Interviewer: The starting design is a 68-residue minibinder against LolD, the ATP-binding protein of the lipoprotein-releasing system, from Actinomycetes.

The target, possibly one domain of the protein: MVLHQAPAPPASTIHAEQIVKIPTGSVGQPPILRGVSLDLSGGGLTAVVGPSGAGKTSLLYCLSGLDKPDQGQVWVNGTDLYSLGDEKRTRFLRGTASFVFQQYNLIGYLTVEENVRLPHALAKRRIDADAVTDILARFGLTEKRSARVSTLSGGEQQRAALCRAILMRPSVIFADEPTGALDTANTGIVLRVLRELATQDCSVVMVTHDVESAALADRIVFMRDGMIAHVTGRLGVDEILHTMARLGGR

The starting binder: MKKEEVIKFLESLNEKNWKDYTPKNILFIIKFYLGLADKESLKEVLKEFKKTESSRKLAKYLMEKIEE

Here is the predicted structure of the unmutated complex.
């Protein structure tokens, strides 16, 4: 029924110009980000990699509207994020983006279903009850639907966070070390899901230190010392390791 | 309202070691999942938040991050 009148999916673009981020309260310390420019278009999975302290998480938070840069601009789907006030930016992001965090960011006293439904409730948008049932079943959470998320394993919590993220049908997904606290089996599940969500209509931007995770990406952004050092298409694990060793030698 | 839900969430962190969250993640949950994005309203809530030593430290730290 809806197929003949479905709206065109929004263009999935992320553009950043000369992003500078300075550590708060740290006199004399170098910037965390030193004028980073990046253009992600056409959707797909982008992995941001680099050593600890390279600025990966800071960049992700600046791109995602969570942490205002000290200089520079960020556009998501053509909207200049930081020209908006806090409330408008948050409202724009709720309609456009979903987030997957290493710490899950579930609300512990709520059930799985309550957490999963939160973004729709805040947007005052209806969701089909069958859609919630189906997504929970797809992620192996049917038996946990009414359980408080605080009683779940880390893998179950991340799968619940994925359900929450997917149901909003975002054009952008920001993932910060999404498998960093997971065992091997749950890591594989989460990465496969993120890979599948990354389409021409949905850009997935993932920060990770894990080379095997980065090898799944369509585009790999190598960071060092607050700068983008190299950008490439898909590489195998050995190629990523070689590239990191070459860049890290300087 | 929103303020009461934010206080409930913050109090749940005192019962769970709040050190498992980063301050930015706590603020993200408040703004994005609990709907309190207005800076001045959030400051008011943090002043009202319960006054144990742990809650005072959390409130102080979050207050500093709001100003950033």
């Amino acid at each position: 029924m809806v197929l003949h009148q479905a709206p065109a999916p929004p263009a999935s673009t992320i553009h950043a110009e000369q992003i500078v981020k300075i550590p708060t309260g740290s006199v004399g310390q170098p910037p965390i980000l030193r004028g980073v420019s990046l253009d992600l278009s056409g959707g797909g999975l982008t992995a941001v990699v680099g050593p600890s302290g390279a600025g990966k998480t800071s960049l992700l938070y600046c791109l995602s509207g969570l942490d205002k840069p000290d200089q520079g601009q960020v556009w998501v789907n053509g909207t200049d994020l930081y020209s908006l006030g806090d409330e408008k930016r948050t409202r724009f992001l709720r309609g456009t983006a979903s987030f997957v965090f290493q710490q899950y960011n579930l609300i512990g006293y709520l059930t799985v279903e309550e957490n999963v439904r939160l973004p729709h409730a805040l947007a005052k948008r209806r969701i089909d009850a069958d859609a919630v049932t189906d997504i929970l079943a797809r992620f192996g959470l049917t038996e946990k639907r009414s359980a408080r998320v605080s009683t779940l394993s880390g893998g179950e919590q991340q799968r619940a966070a994925l359900c929450r993220a997917i149901l909003m049908r975002p054009s952008v997904i920001f993932a910060d070390e999404p498998t960093g606290a997971l065992d091997t089996a749950n890591t594989g599940i989460v990465l496969r899901v993120l890979r599948e969500l990354a389409t021409q209509d949905c850009s997935v931007v993932m920060v990770t230190h894990d080379v095997e995770s980065a090898a799944l990406a369509d585009r790999i952004v190598f960071m060092r010392d607050g700068m983008i050092a190299h950008v490439t298409g898909r590489l195998g694990v050995d190629e990523i390791l070689h590239t990191m060793a070459r860049l890290g030698g300087r | 309202m929103k303020k009461e839900e934010v206080i409930k969430f913050l109090e749940s962190l005192n019962e769970k070691n709040w050190k498992d969250y980063t301050p930015k993640n706590i603020l993200f949950i408040i703004k994005f999942y609990l709907g309190l994005a207005d800076k001045e309203s959030l400051k008011e809530v943090l002043k009202e938040f319960k006054k144990t030593e742990s809650s005072r430290k959390l409130a102080k730290y979050l207050m500093e991050k709001i100003e950033e």

How does it sit?

Designer: Every structure and binding effect here comes from computation, not measurement. Binder helix 2 lays Phe28 against target Leu66, Phe99 and Phe101, Phe32 against target Thr90, Leu93, Arg94 and Phe99, and Tyr33 against target Leu118, Pro119 and Arg164. Binder Lys24 forms a salt bridge with target Asp67, while helix 1 leans on target Tyr109.

Interviewer: What happens with the binder mutations Asn25Glu and Phe32Arg?

Designer: The pair is computed to be unfavorable, so the start remains the working design. Arg32 finds no lasting contact, the binder shifts, and Glu25 trades a hydrogen bond to target Gln103 for a salt bridge with target Arg94. Arginine probably suits the phenylalanine's largely nonpolar site poorly, though either mutation could contribute.

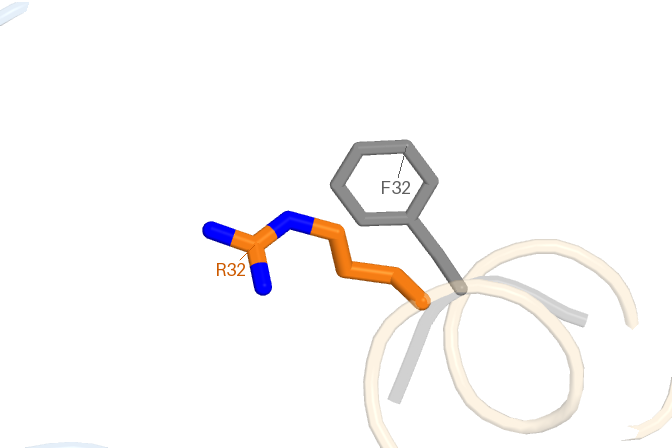
Phe32Arg, with the old binder laid onto the new pose: old side chain gray, new orange, and no target residue (otherwise blue) near enough to draw. In every panel, a dashed line is a polar contact in that particular model; a bond that most other predictions lack is treated as absent in the text.

Interviewer: And Phe9Tyr, Asp20Glu and Ala37Ser?

Designer: They are computed to be neutral and are not kept. Binder residue 9 moves from target Tyr109 to Ile107. Glu20 gains a backbone hydrogen bond with target Gln103, and Ser37 rests on target Glu87, where their predecessors only grazed.

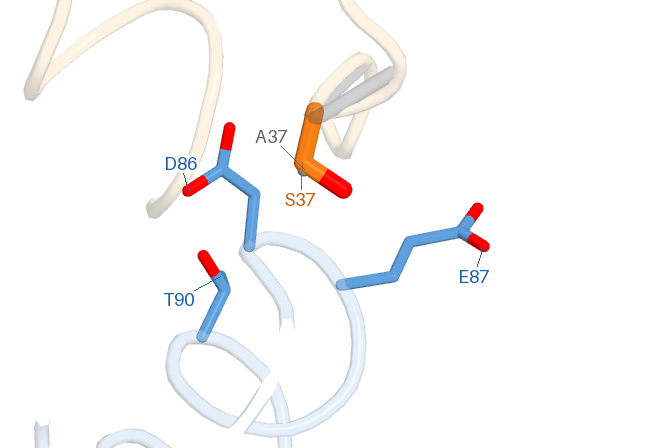
Ala37Ser beside target Asp86, Glu87 and Thr90.

Interviewer: What about Phe32Trp with Gly35Gln?

Designer: That variant is computed to be strongly unfavorable, with no reliable placement on the target. Tryptophan may be too large for the site by target Leu93 and Phe99, or the loop may need glycine's backbone freedom.

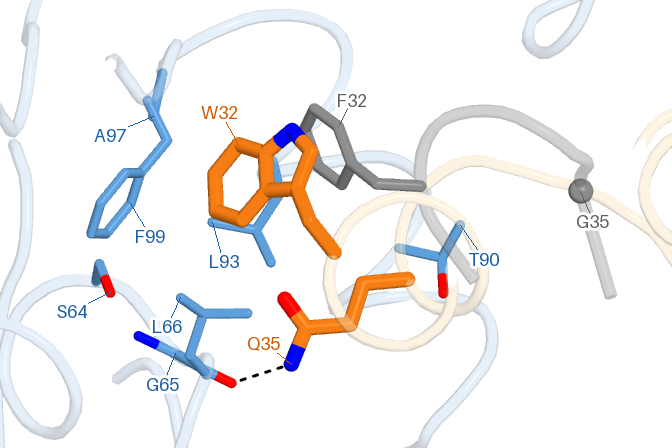
Phe32Trp and Gly35Gln, with target residues including Leu66, Thr90, Leu93 and Phe99.

Interviewer: How do Tyr21Phe and Tyr33Lys fare?

Designer: They are computed to be strongly unfavorable, again leaving the pose uncertain. Binder Tyr21 only brushes the target in the working design, whereas Tyr33 covers target Leu118 and Pro119 and hydrogen-bonds to Arg164. Losing that ring, and bringing positive charge toward arginine, seems the likelier cause.

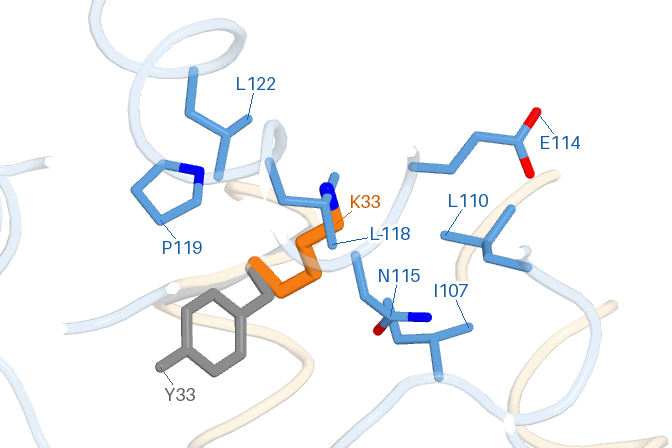
Tyr33Lys laid onto the earlier pose, near target Ile107, Leu118 and Pro119.

Interviewer: What of Phe9Tyr, Lys24Val and Glu64Lys?

Designer: This variant is computed to be favorable and becomes the working design. Val24 gives up the salt bridge but nestles against target Tyr61, Leu66 and Asp67, while binder Lys65 takes over the pairing with Asp67. Tyr9 makes a backbone hydrogen bond with target Tyr109, and residue 64 still has no stable contact. Compact nonpolar packing plausibly helps, but no mutation is isolated.

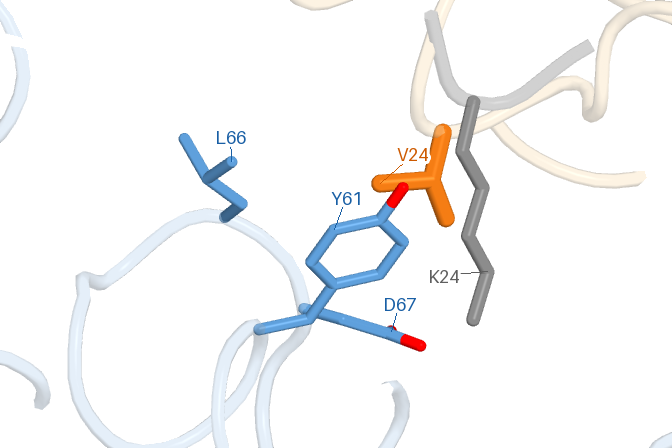
Lys24Val with target Tyr61, Leu66 and Asp67.

Interviewer: And Lys8Ser with Lys65Ile?

Designer: Together they are computed to be strongly unfavorable. Ser8 scarcely reaches target Tyr109, where lysine lay against it, and Ile65 loses the salt bridge to target Asp67. Binder Val24 also loses some packing, so both flanks appear to loosen.

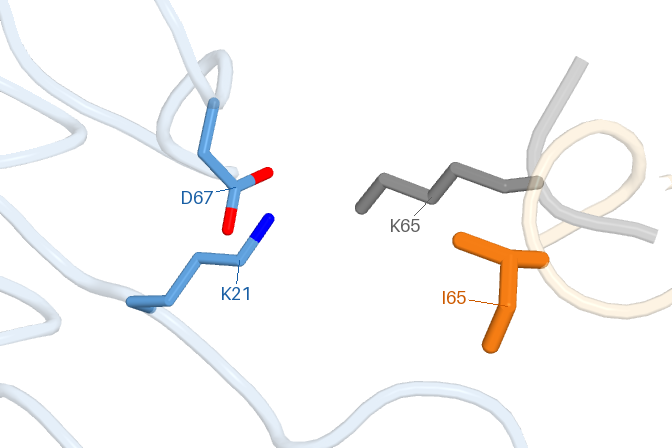
Lys65Ile with target Lys21 and Asp67.

Interviewer: What do Tyr9Leu, Tyr21Asn and Asp38Lys do?

Designer: Their effect is computed to be strongly unfavorable, and no dependable pose emerges. Lys38 might be expected to relieve repulsion from target Glu87. Perhaps removing the tyrosines that meet target Tyr109 and Gln103 costs more.

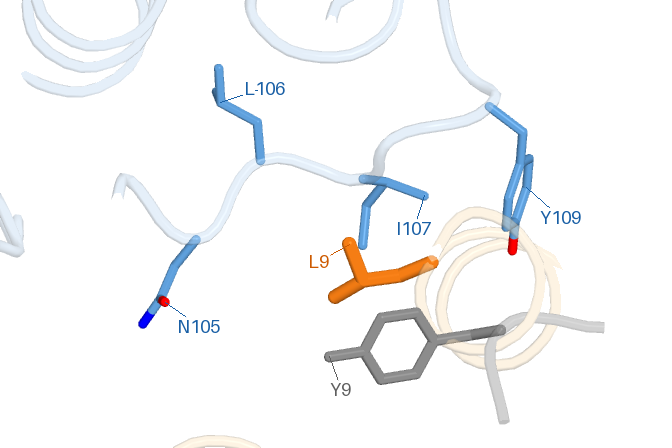
Tyr9Leu laid onto the earlier pose, near target Asn105, Leu106, Ile107 and Tyr109.

Interviewer: How about Ile29Gln and Ala37Asn?

Designer: This pair is computed to be unfavorable. Gln29 stays against target Asn105 but exchanges packing on Ile107 for a hydrogen bond to the target's Leu106 backbone. Asn37 loses alanine's contact with target Glu87. The new bond may not repay the lost packing.

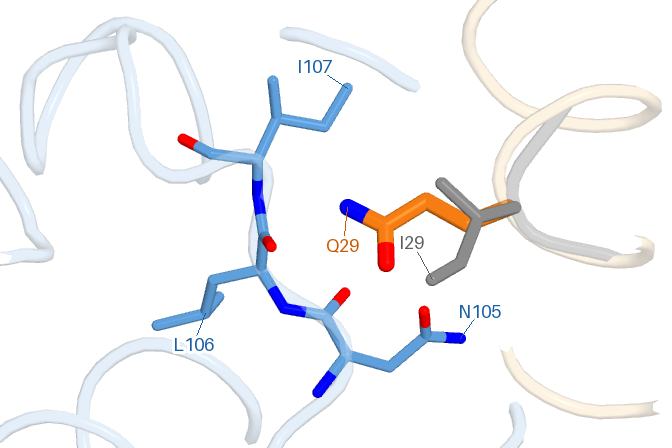
Ile29Gln with target Asn105, Leu106 and Ile107.

Interviewer: And Asp20Ser with Gly35Gln?

Designer: The variant is computed to be strongly unfavorable and has no trustworthy pose. Both original residues only skim the target, so lost contacts explain little. Gly35Gln has now twice accompanied this result, suggesting that the loop after helix 2 needs glycine.

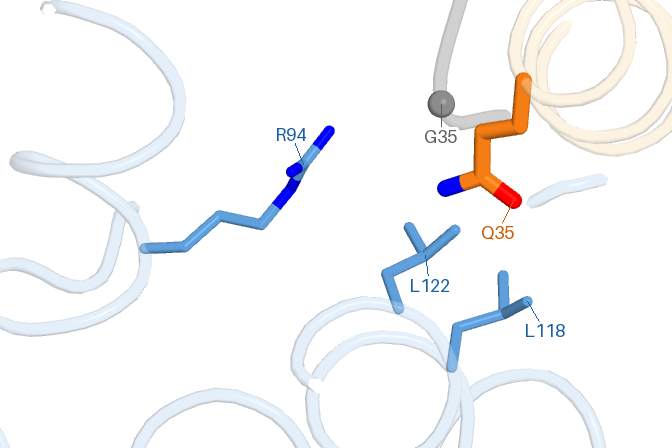
Gly35Gln laid onto the earlier pose, near target Arg94, Leu118 and Leu122.

Interviewer: What comes of Tyr33Glu, Gly35Arg and Ala37Glu?

Designer: They are computed to be strongly unfavorable, despite salt bridges from Glu33 to target Arg164 and from Glu37 to target Arg94. The ring's packing on target Pro119 disappears, and Arg35 puts positive charge beside Arg94. Exposed ion pairs compete with water, and probably cannot make up for the ring and the glycine.

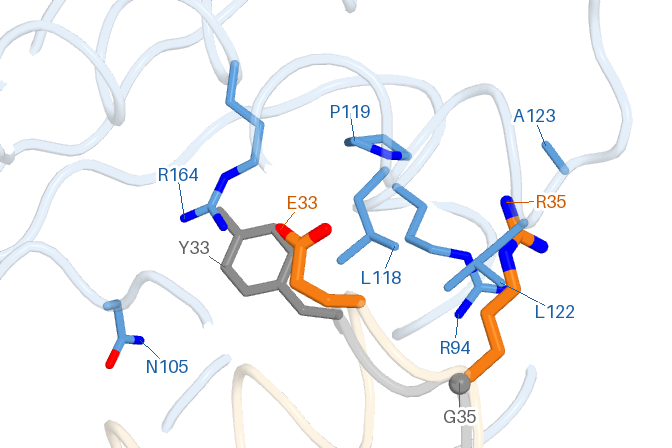
Tyr33Glu and Gly35Arg, with target residues including Arg94, Pro119, Leu122 and Arg164.

Interviewer: What about Ile29Thr and Lys50Ala?

Designer: The combination is computed to be favorable, and both join the working design. Thr29 hydrogen-bonds to target Asn105, replacing isoleucine's packing there and on Ile107, and binder Thr22 gains a hydrogen bond to target Tyr61. A short polar side chain may fit where the longer glutamine does not. Residue 50 makes no lasting contact either way, though alanine could act through the fold.

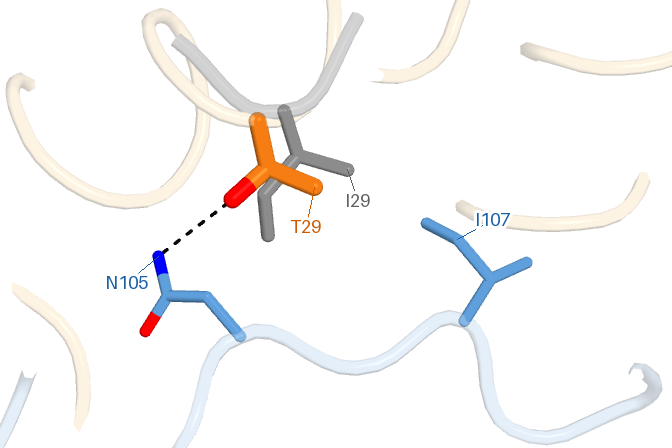
Ile29Thr with target Asn105 and Ile107.

Interviewer: And Glu5Ile, Ala37Met and Lys39Leu?

Designer: These are computed to be neutral, so the working design stands. Ile5 keeps the backbone hydrogen bond with target Tyr109 but loses the side-chain one. Met37 reaches target Thr90 as well as Glu87, and Leu39 loses a faint contact with target Asp86.

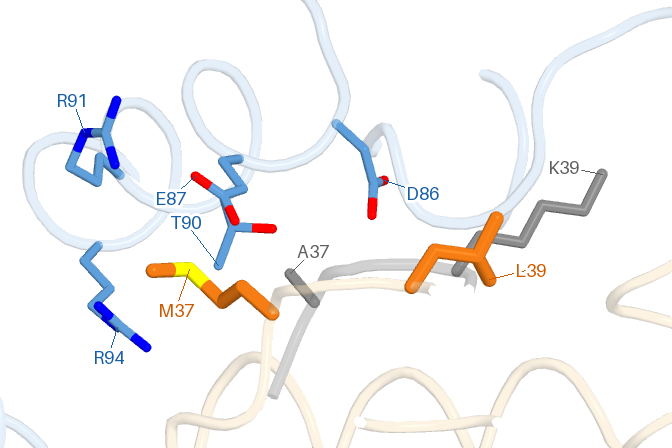
Ala37Met and Lys39Leu, with target residues including Asp86, Glu87 and Thr90.

Interviewer: How do Asn25Tyr, Phe32Glu and Lys64Tyr turn out?

Designer: That set is computed to be strongly unfavorable. Tyr25 adds packing on target Phe101 and still hydrogen-bonds to Asn105, while Tyr64 merely grazes target Thr24. Glu32 pairs with target Arg94 but abandons Leu93 and Phe99. Each variant replacing binder Phe32 has fared worse, which points to a site suited to a phenyl ring.

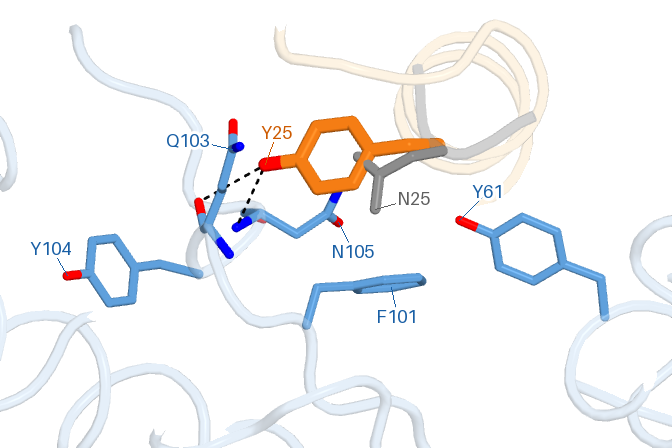
Asn25Tyr, with target residues including Phe101, Gln103 and Asn105.

Interviewer: What happens with Asp20Ser and Phe28Met?

Designer: They are computed to be favorable and enter the working design. Met28 keeps the contacts with target Leu66, Phe99 and Phe101 and adds Asn105. Binder Asn25 gains a hydrogen bond to target Gln103, and binder Phe32 picks up target Leu66 and Thr90 while losing its backbone bond to Arg94. Ser20 stays as peripheral as aspartate, so flexible methionine plausibly lets the helix settle. Serine's presence here also strengthens the suspicion of Gly35Gln.

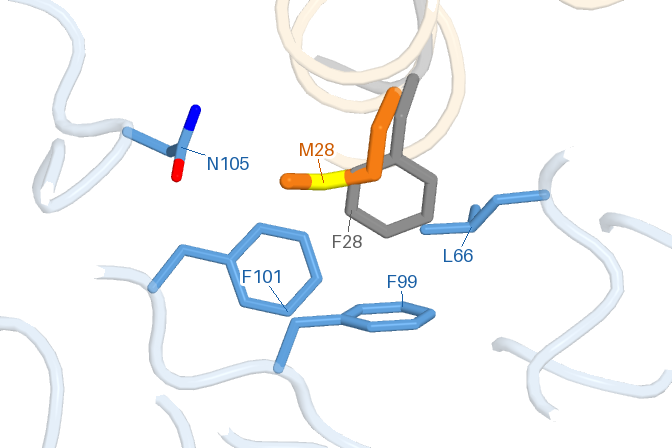
Phe28Met with target Leu66, Phe99, Phe101 and Asn105.

Interviewer: And Val24Trp, Tyr33Trp and Lys65Arg?

Designer: This variant is computed to be strongly unfavorable. Trp24 reaches the same residues as valine, Trp33 gains target Leu118 but leaves Asn105 and Ile107, and Arg65 loses the salt bridge to target Asp67. Hydrogen bonds to target Tyr61 and Gln103 vanish too, as though the added bulk displaces the binder.

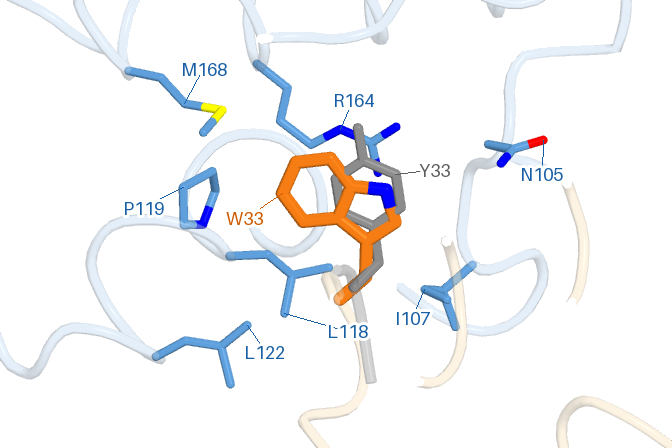
Tyr33Trp, with target residues including Ile107, Leu118, Pro119 and Arg164.

Interviewer: What of Asn25Asp with Lys64Glu?

Designer: The change is computed to be neutral and is not carried forward. Asp25 keeps a hydrogen bond to target Asn105 but not Gln103, and Glu64 largely withdraws from target Thr24. Those lost contacts seem dispensable.

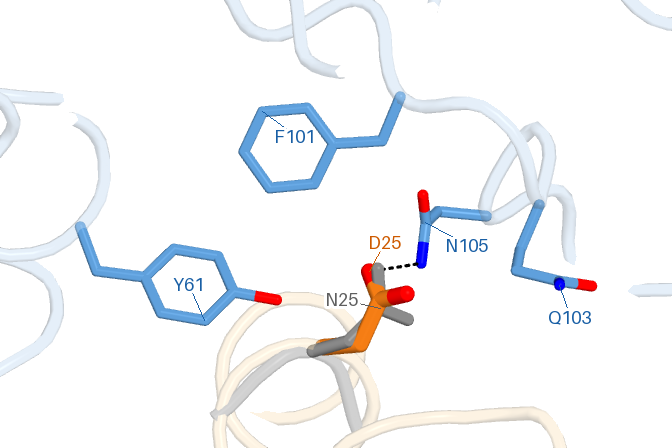
Asn25Asp with target Tyr61, Phe101, Gln103 and Asn105.

Interviewer: How about Glu5Ile and Met28Trp?

Designer: The pair is computed to be strongly unfavorable. Trp28 reaches target Leu93 but leaves Asn105, and binder Phe32 loses target Leu66 and Thr90. Ile5 again keeps only its backbone bond with target Tyr109. Since Glu5Ile also appears in a neutral variant, crowding by tryptophan is the likelier explanation.

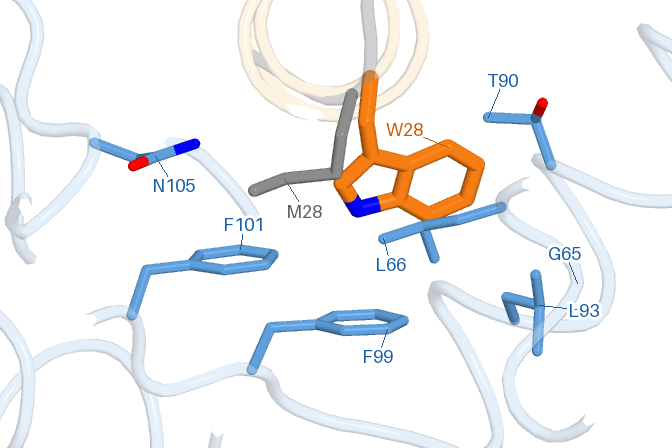
Met28Trp, with target residues including Leu66, Leu93, Phe99 and Phe101.

Interviewer: Which design is best overall?

Designer: The working design carrying Phe9Tyr, Asp20Ser, Lys24Val, Phe28Met, Ile29Thr, Lys50Ala and Glu64Lys. It is computed to be far more favorable than the start, with a confidently predicted interface.

Its sequence: MKKEEVIKYLESLNEKNWKSYTPVNILMTIKFYLGLADKESLKEVLKEFAKTESSRKLAKYLMKKIEE

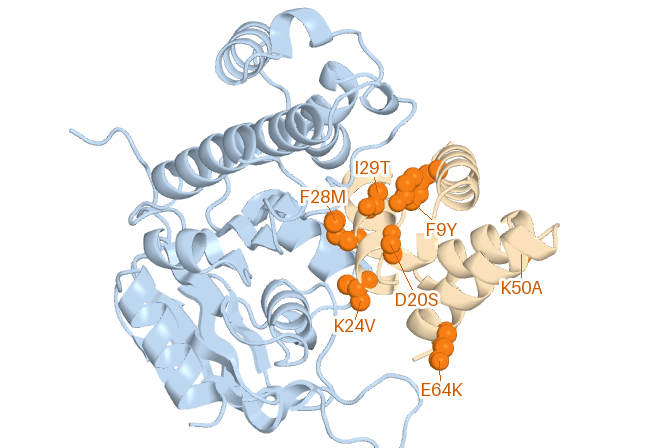
The final complex, target pale blue and binder pale orange, with side chains that differ from the start as orange spheres.

Interviewer: What does this target want from a binder?

Designer: Because mutations come in groups, single-position preferences are inferences. The predictions favor closely fitted nonpolar side chains on binder helix 2: compact valine at 24 against target Tyr61 and Leu66, flexible methionine at 28 against target Phe99 and Phe101, phenylalanine at 32 by target Leu93, and tyrosine at 33 by target Pro119 and Arg164.

They also favor short polar residues at binder positions 25 and 29 to hydrogen-bond with target Asn105, glycine at 35, and lysines at 8 and 65 to meet target Tyr109 and Asp67. Binder positions 20, 37 and 64 look more forgiving. The predictions argue against tryptophan along the contact face of helix 2, long side chains at 35, and charged replacements at 32 or 33, even when those make a salt bridge.